# Mutating an antibody against Pcc1

The target was Pcc1 from Methanomicrobia, a small archaeal protein annotated as a transcription factor. The site addressed by an antibody Fv comprised the N-terminal strand, neighbouring strands and loops, and an adjacent helix.

Target sequence: MRGRAEIIFELPDSEVVLNALKPELDDDLHRGRVEIRAANNGLLLTVEGDDVVSLRAALNTWLRLVRICVEMIEI

Starting antibody: VH: QVQLVQSGAEVKETGESLNISCKVSGNSSTNYWISWVRQMPGNGLEWMGRIYFSVGVTNYRPSFQGHVTISADKSTSTAYLQWRSLKASDTAMYYCARSRPLRFGLIVLRYTFDIWGQGTMVTVSS VL: EIVMTQSPLTLPVTPGAPASISCRSSQSLLDFDGKNYLDWYLQKPGQSPQLLIYLASNRASGVPDRFSGSGSGTDFTLKISRVEAEDVGVYYCMQPFYDYDFGQGTRLEIK

Predicted starting complex, target first:
């Protein structure tokens, strides 16, 4: 059994946020489980998990990373 | 009542560019996906890719990545499917379809094609 | 990519008789929420596809109750209790999990 979640973030500095997140995307622990696509007005975060626990853990991790990047840009 | 209205039939030659459109009419938000679906003559349905209208992010089936471009103009409520250089194998009927969540929850999004355009026939001769 | 395999590919049916169409997926369509994410679409001659069934067994709005869907995991069935002339067309199953993979279609014909 597997799960997949898609989250749309509406934000103006999407490419800057994506560039800040790129090092985490290349991590072996996240490889193939997480994808981020950027467009002019936001981001699409896609997360996959083998069960609800792993999916929730991945979602919580990536939501926190996106939040941190957005807050750092505001500074 | 939401409707998807596509541009008219096209007859083209190989190597030409083409842009076909899918206009969303009716009282609708921009928080949905528009997908493009190909049906080659005598064949079944094949999903090509999609765009999320409010943000503009796209996903493509890998076999179509780089061959077509999907875009949207939020101000005119229109999605587009564009080829830079048509091939004879691009001869097909092209549908746009709206994707809405089957179940709306905190972490789970699955989609169904609840509204379809009328189709745009594209004929490419060599 | 999930391979969706339908059978039969052509289904001739006497008017008023039942019909059954099978769809098998190469991977389970059962999500960890306990639901099977499998759609059925009908494309009548000369028309766009239309949604018939979602979540394996739920009829879309306006779909007659002679249509029913069932199955779980990798094996799904669409049944028509009494085939009518207006049911002629091509039936497609589709999975919305990753990309959108359609079955190859089943052509329902009146004989």
């Amino acid at each position: 059994m597997r799960g997949r979640a898609e989250i749309i973030f509406e934000l103006p500095d999407s490419e800057v946020v994506l560039n800040a997140l790129k090092p985490e995307l290349d991590d072996d622990l996240h490889r193939g489980r997480v994808e981020i696509r950027a467009a002019n007005n936001g981001l699409l975060l896609t997360v996959e998990g083998d069960d609800v626990v792993s999916l929730r853990a991945a979602l919580n991790t990536w939501l926190r990373l996106v939040r941190i990047c957005v807050e750092m840009i505001e500074i | 009542q939401v409707q998807l209205v596509q541009s008219g039939a096209e007859v083209k030659e190989t190597g030409e560019s083409l842009n076909i459109s899918c206009k969303v009419s009716g009282n609708s938000s921009t928080n949905y996906w528009i997908s493009w679906v190909r049906q080659m003559p005598g064949n079944g349905l094949e999903w090509m890719g999609r765009i999320y209208f409010s943000v503009g992010v796209t996903n493509y089936r890998p076999s179509f990545q780089g061959h077509v471009t999907i875009s949207a103009d939020k101000s005119t409520s229109t999605a587009y499917l564009q080829w830079r250089s048509l091939k004879a194998s691009d001869t097909a009927m092209y549908y746009c379809a709206r994707s809405r969540p089957l179940r709306f929850g905190l972490i789970v999004l699955r989609y169904t094609f609840d509204i379809w355009g009328q189709g745009t026939m594209v004929t490419v001769s060599s | 990519e999930i391979v969706m395999t339908q059978s039969p590919l052509t289904l001739p049916v006497t008017p008023g008789a039942p019909a059954s169409i099978s769809c098998r997926s190469s991977q389970s369509l059962l999500d960890f929420d306990g639901k099977n994410y499998l759609d059925w679409y009908l494309q009548k001659p000369g028309q766009s596809p239309q949604l018939l069934i979602y979540l394996a067994s739920n009829r879309a709005s306006g779909v007659p109750d002679r249509f029913s869907g069932s199955g779980s995991g990798t094996d799904f069935t669409l049944k028509i209790s009494r085939v009518e002339a207006e049911d002629v067309g091509v039936y497609y199953c589709m999975q919305p999990f990753y990309d959108y993979d359609f079955g190859q279609g089943t052509r329902l014909e009146i004989k």

Numbering runs sequentially along each chain. All structures were predicted, and every binding outcome was computed from their interfaces rather than measured.

Initially, heavy-chain W33, Y52, V55 and V57 covered a patch around target I8 and L44, while heavy-chain R50 and Y111 engaged target E6. Light-chain F32 lay between the target's N-terminus and helix. Each step mutated the parent sequence, the best design up to that point.

## Step 1: heavy-chain V57->A + Y111->S

Shortening these two side chains was predicted to diminish binding sharply. V57 in CDR-H2 had rested against target R37 and L44, and Y111 in CDR-H3 had hydrogen-bonded to target E6. Smaller residues plausibly fell short of these partners, but the variant could not be placed reliably.

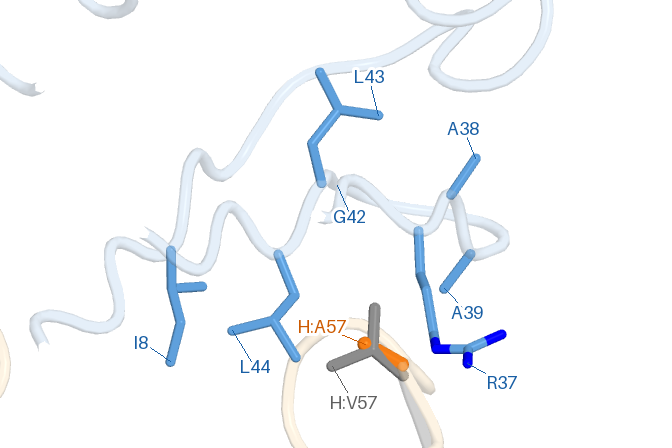
Heavy-chain V57->A near target R37 and L44, with the old side chain gray, the new one orange and target residues blue. In every panel, a dashed line is a polar contact in that particular model; a bond that most other predictions lack is treated as absent in the text.

## Step 2: heavy-chain R110->K + light-chain F32->M

Lysine and methionine left predicted affinity about the same, and the parent sequence was retained. Heavy-chain K110 lost arginine's hydrogen bond to the backbone of target R4. Light-chain M32 kept phenylalanine's contacts, including target G3, V52 and L55, suggesting that a flexible hydrophobic group could replace the ring.

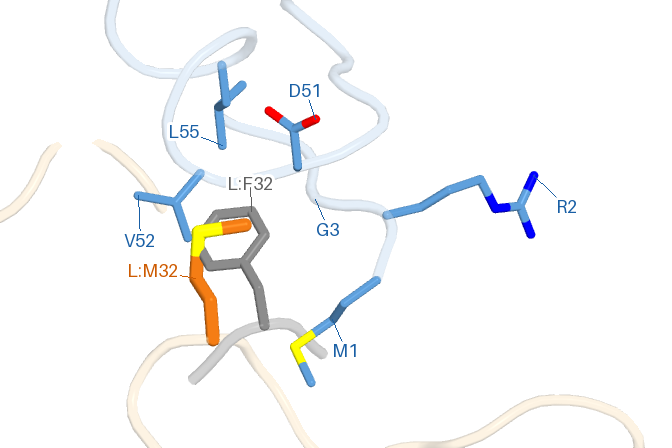
Light-chain F32->M beside target M1, G3, V52 and L55.

## Step 3: heavy-chain R50->G + L106->D + light-chain F32->K

This combination was expected to hurt badly, and no dependable binding geometry emerged. Glycine removed the side chain that had formed a salt bridge with target E6. The other mutations put charges near target I7 and L55, where burial would probably be costly.

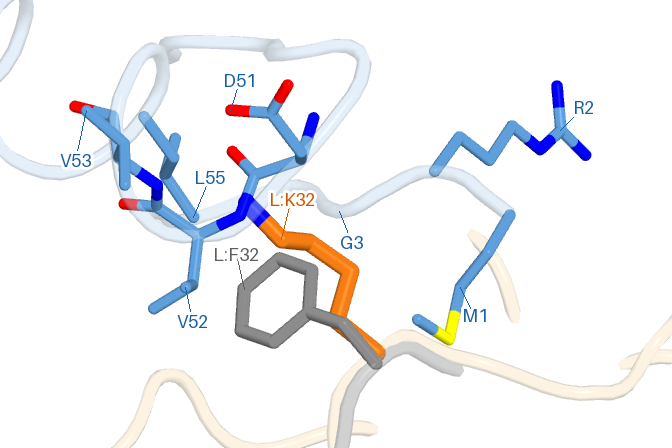
Light-chain F32->K, overlaid on the parent sequence's pose, near target G3, V52 and L55.

## Step 4: heavy-chain R50->K + Y52->H + Y111->D

Predicted affinity was lower with these three mutations. R50 and Y111 had both engaged target E6, while Y52 had covered target I8. Aspartate may have repelled the glutamate, and lysine cannot reproduce arginine's hydrogen-bond geometry, but the modelled complex was too uncertain to confirm either idea.

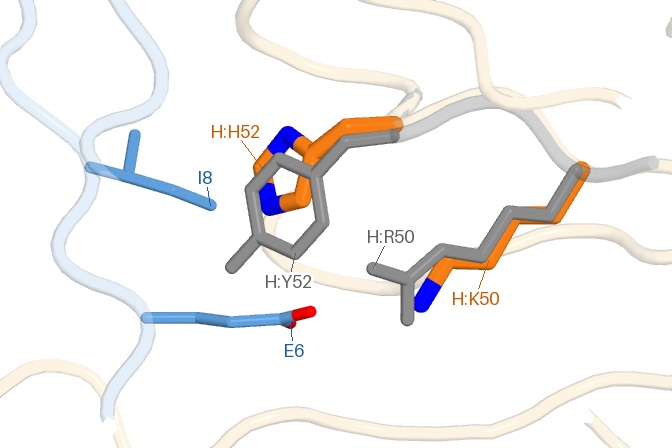
Heavy-chain R50->K + Y52->H beside target E6 and I8.

## Step 5: heavy-chain L102->E + R110->F + light-chain Y98->S

Together these mutations were predicted to boost binding, and all entered the parent sequence. Heavy-chain position 102 had no consistent partner before or after, and F110 gave up the hydrogen bond to target R4. Light-chain S98 only grazed that arginine, where tyrosine had packed against it. Heavy-chain I107 gained contact with target L55, so CDR-H3 may have settled differently; the mutated residues' own contacts did not explain the gain.

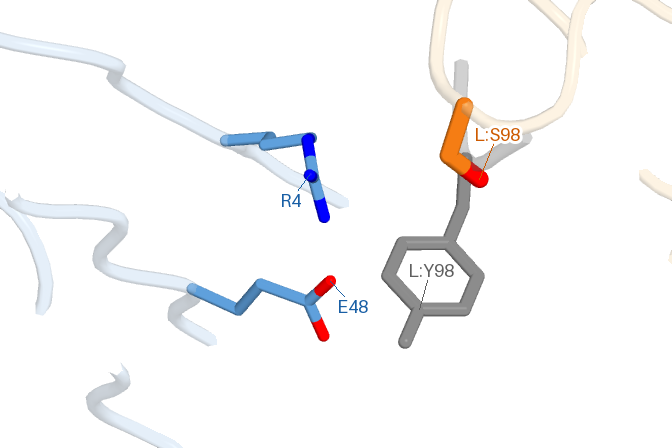
Light-chain Y98->S near target R4 and E48.

## Step 6: heavy-chain V55->Y + N59->H

Two new rings in CDR-H2 were predicted to be highly damaging. V55 had nestled against target I8, N41 and G42, and N59 had brushed target R37 and L44. Tyrosine may have been too bulky beside the target's loop, although the variant's placement was unresolved.

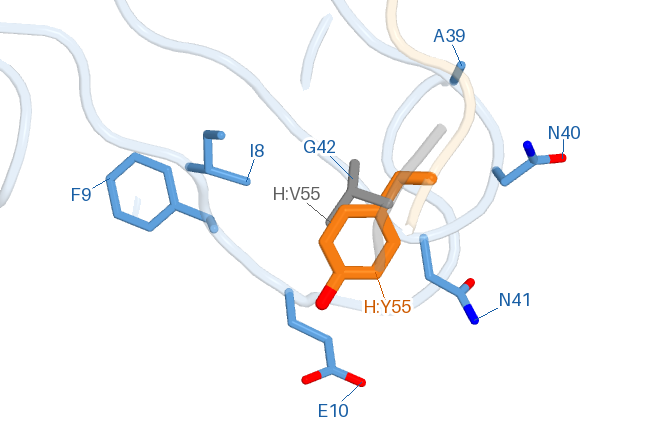
Heavy-chain V55->Y near target I8, N41 and G42.

## Step 7: heavy-chain W33->Y + L109->I

This pair was expected to hurt binding. Position 33 in CDR-H1 traded packing against target L44 for a hydrogen bond to target E6. Position 109 lost a faint contact with target R4, and heavy-chain I107 left target L55. The new polar bond apparently did not repay the lost hydrophobic contact.

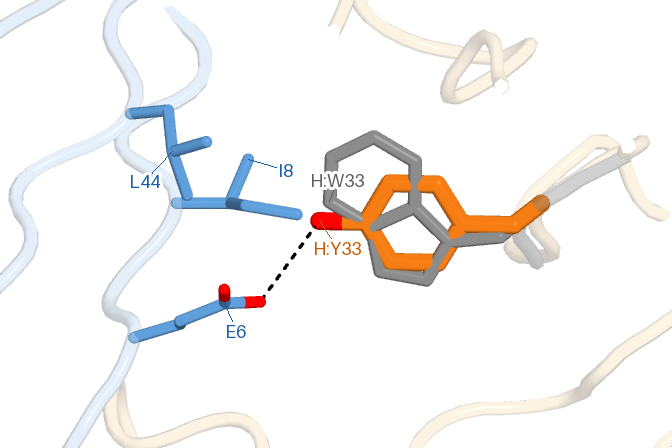
Heavy-chain W33->Y among target E6, I8 and L44.

## Step 8: heavy-chain L106->Q + light-chain F32->I

These mutations were predicted to be tolerated, with no clear gain, and were not kept. Glutamine lost leucine's marginal contacts with target I7 and L59. Light-chain I32 no longer reached target G49 and D50 but still met the N-terminus and helix, again suggesting that hydrophobic bulk sufficed there.

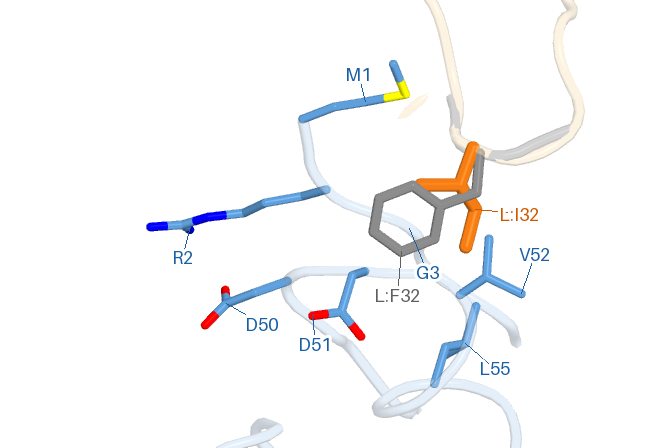
Light-chain F32->I beside target M1, G3, V52 and L55.

## Step 9: heavy-chain R50->Y + V55->I + light-chain F97->S

Predicted affinity was much lower for this variant, which lacked a trustworthy docked arrangement. Tyrosine could not preserve the salt bridge to target E6, isoleucine added bulk near target G42, and serine replaced a CDR-L3 residue that had leaned on target R2. Any of these could have contributed.

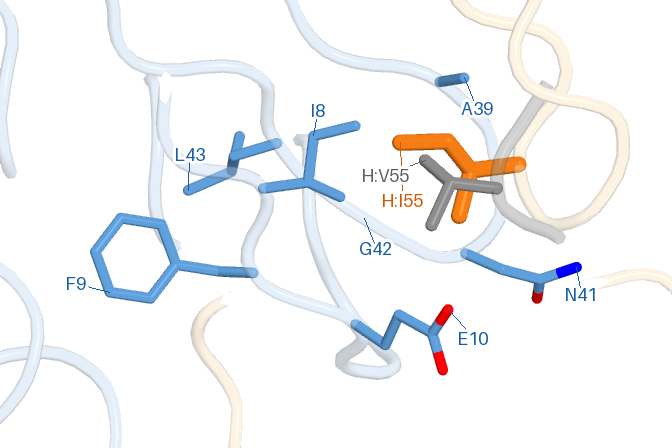
Heavy-chain V55->I near target I8, N41 and G42.

## Step 10: heavy-chain N31->D + light-chain D31->N

This reciprocal exchange was predicted to be advantageous and was carried forward. In CDR-L1, aspartate had only skimmed the target's first residues, whereas asparagine hydrogen-bonded to the backbone of target R4. An amide can donate a hydrogen bond, which a carboxylate cannot. That gain may have outweighed both the repulsion between heavy-chain D31 and target E10 and some lost packing by heavy-chain I107 and light-chain F32.

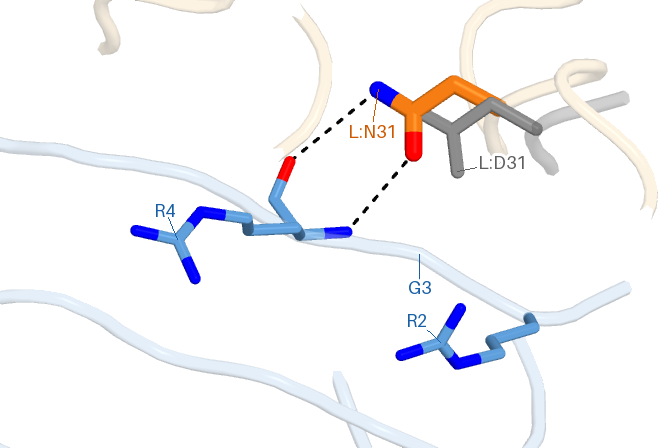
Light-chain D31->N beside target R2, G3 and R4.

## Step 11: heavy-chain V55->P + light-chain F32->S

Proline and serine together were predicted to diminish binding greatly. Valine had fitted against target I8, E10, N41 and G42, and phenylalanine against target G3 and L55. Proline may have distorted CDR-H2 while serine withdrew hydrophobic bulk, but the new contacts could not be assigned with confidence.

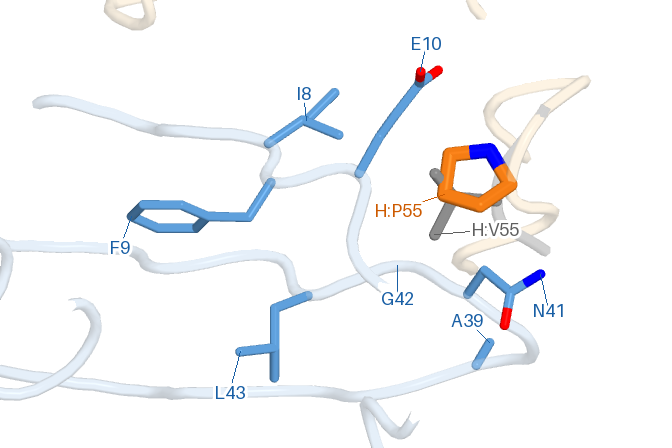
Heavy-chain V55->P near target I8, E10, N41 and G42.

## Step 12: heavy-chain F53->M + V108->I + Y111->S

Predicted affinity was essentially unchanged by this trio, so the parent sequence stood. I108 preserved valine's backbone hydrogen bond with target E6 and reached target I8, while heavy-chain V55 gained a backbone bond to target N41. Perhaps offsetting this, S111 lost tyrosine's contacts with target E6, and light-chain L30 left target M1. Position 53 had no regular partner in either form. Tolerance of S111 here hinted that V57->A mattered more in step 1, though the backgrounds differed.

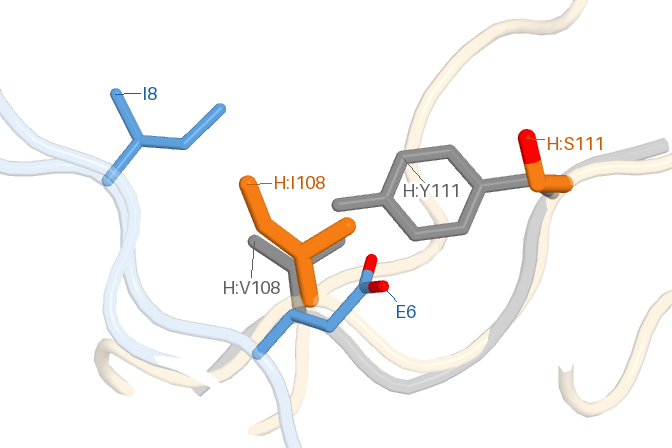
Heavy-chain V108->I + Y111->S beside target E6 and I8.

## Step 13: heavy-chain Y52->D + I107->V + light-chain F32->Y

This set was expected to hurt severely and yielded no convincing complex. Aspartate put a charge where Y52 had covered target I8, valine shortened the side chain touching target I7, and tyrosine added a hydroxyl near target L55. Each could have made a poorer match for a nonpolar surface.

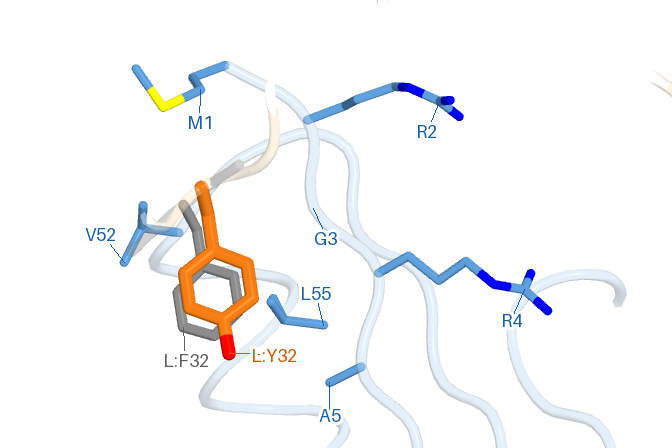
Light-chain F32->Y near target G3, V52 and L55.

## Step 14: heavy-chain F53->M + V108->I + T112->G

Predicted affinity was higher with these mutations, which joined the parent sequence. I108 again added packing against target I8, while positions 53 and 112 remained without stable contacts. Heavy-chain F110 now lay against target R4, A5 and E6, as heavy-chain Y111 released that glutamate. The variant differed from step 12 only in keeping Y111 and introducing G112, so glycine's flexibility may have let CDR-H3 rearrange.

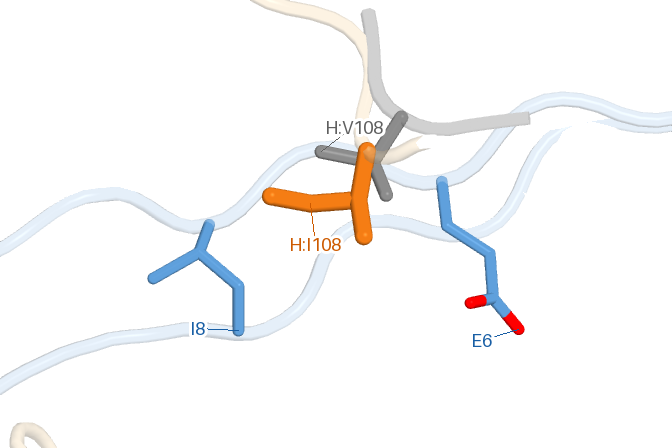
Heavy-chain V108->I beside target E6 and I8.

## Step 15: heavy-chain Y52->L + I107->V

These smaller hydrophobic residues were predicted to diminish binding. L52 still touched target I8, but position 107 moved from target A5 and I7 to E6 and I8. New backbone bonds from heavy-chain V107 and G105 suggested that CDR-H3 had slipped along the strand. Heavy-chain V55 also lost its packing against target I8 and E10.

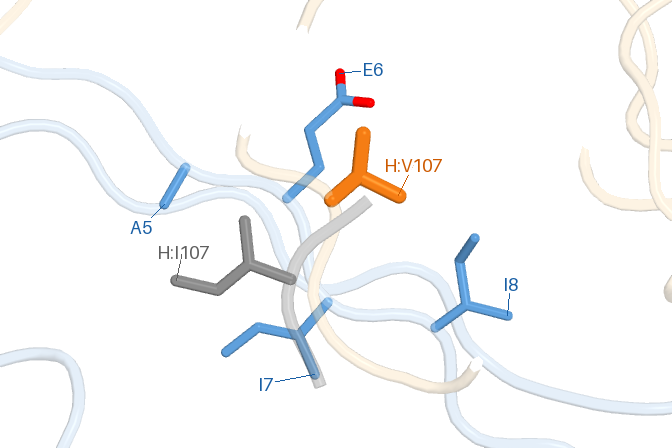
Heavy-chain I107->V along target A5, E6, I7 and I8.

## Step 16: heavy-chain F110->N + light-chain P96->L

This pair was expected to help and was adopted. N110 gave up phenylalanine's contacts with the target strand, and light-chain position 96 had no persistent partner before or after. The benefit was probably indirect: heavy-chain L106, I107 and I108 gained packing against target L63, L59 and E6, respectively, although light-chain F97 lost a backbone hydrogen bond to target R4.

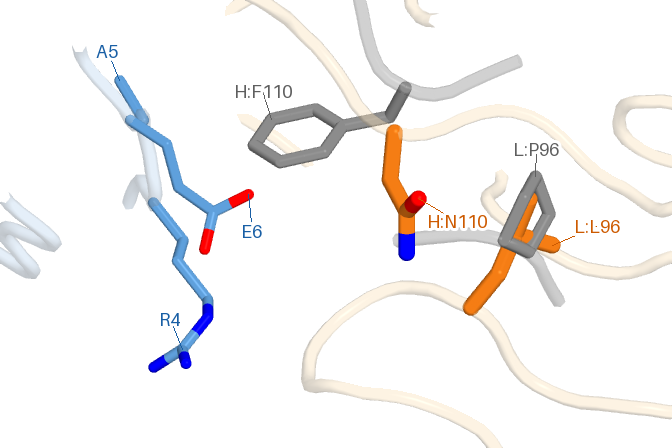
Heavy-chain F110->N + light-chain P96->L with target R4, A5 and E6.

## Step 17: heavy-chain S54->Q + V55->S + light-chain L29->I

The three mutations were predicted to be strongly damaging. V55 had combined close packing around target I8 and G42 with a backbone bond to target N41; serine retained only glancing contacts. Heavy-chain position 54 and light-chain position 29 were peripheral before and after, making the loss of valine the likeliest, though unisolated, cause.

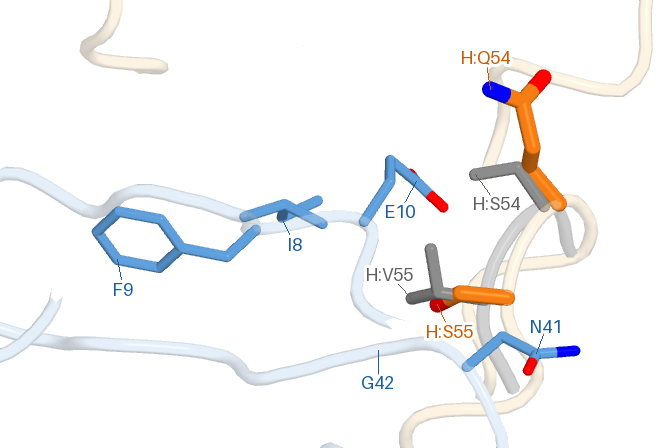
Heavy-chain S54->Q + V55->S near target I8, E10, N41 and G42.

## Step 18: heavy-chain I108->V + light-chain N31->D + S98->Y

With these starting residues restored, predicted affinity was far lower. Light-chain D31 lost the hydrogen bond to target R4, while Y98 packed against that arginine as serine had. Heavy-chain V108 kept its backbone bond to target E6 and its contact with target I8, but no longer packed against the glutamate. Heavy-chain L106 and I107 left the helix, and new contacts with target M1, R2 and F9 apparently did not compensate.

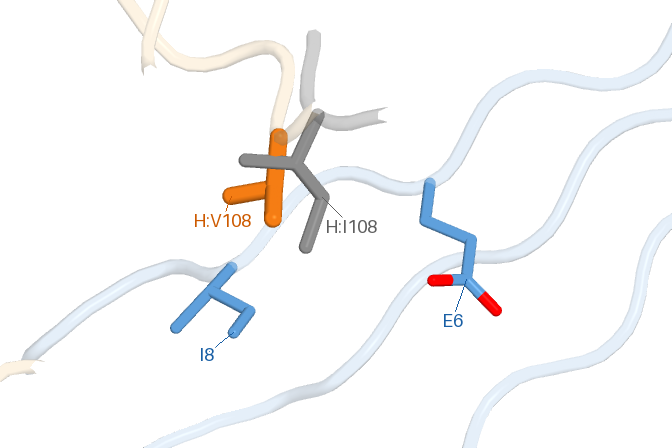
Heavy-chain I108->V beside target E6 and I8.

## The resulting antibody

The best design came from step 16, with far higher predicted affinity than the start and a moderately confident modelled interface. It carried heavy-chain N31->D + F53->M + L102->E + V108->I + R110->N + T112->G and light-chain D31->N + P96->L + Y98->S.

Final sequence: VH: QVQLVQSGAEVKETGESLNISCKVSGNSSTDYWISWVRQMPGNGLEWMGRIYMSVGVTNYRPSFQGHVTISADKSTSTAYLQWRSLKASDTAMYYCARSRPERFGLIILNYGFDIWGQGTMVTVSS VL: EIVMTQSPLTLPVTPGAPASISCRSSQSLLNFDGKNYLDWYLQKPGQSPQLLIYLASNRASGVPDRFSGSGSGTDFTLKISRVEAEDVGVYYCMQLFSDYDFGQGTRLEIK

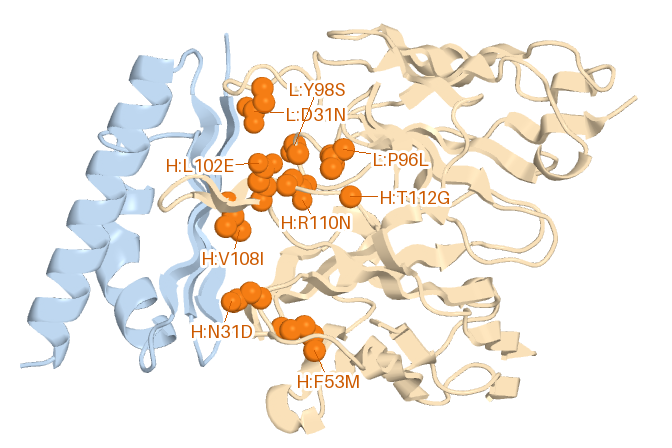
The final complex, with the target pale blue, the antibody pale orange and side chains differing from the start as orange spheres.

## What Pcc1 asks of a binder

The predictions favored hydrophobic cover over target I8 and L44, supplied by aromatic heavy-chain W33 and Y52 and compact V55 and V57, alongside a salt bridge from heavy-chain R50 to target E6. In CDR-H3, they favored aliphatic L106 and I107 reaching the helix, and I108 pairing its backbone with the strand. Changes at heavy-chain positions 110 and 112 may have helped position this segment.

On the light chain, the preferred arrangement had an amide at position 31 bonding to the backbone of target R4, F97 against the N-terminal strand, and a sizeable hydrophobe at position 32, where methionine and isoleucine were tolerated.

Because mutations always came in groups, individual preferences remain inferences. Still, every variant replacing heavy-chain V55 had far lower predicted affinity, and all those replacing heavy-chain R50 or Y52 also lost ground. The predictions argued against disturbing these residues, shortening heavy-chain I107, or putting polar or charged groups at light-chain position 32.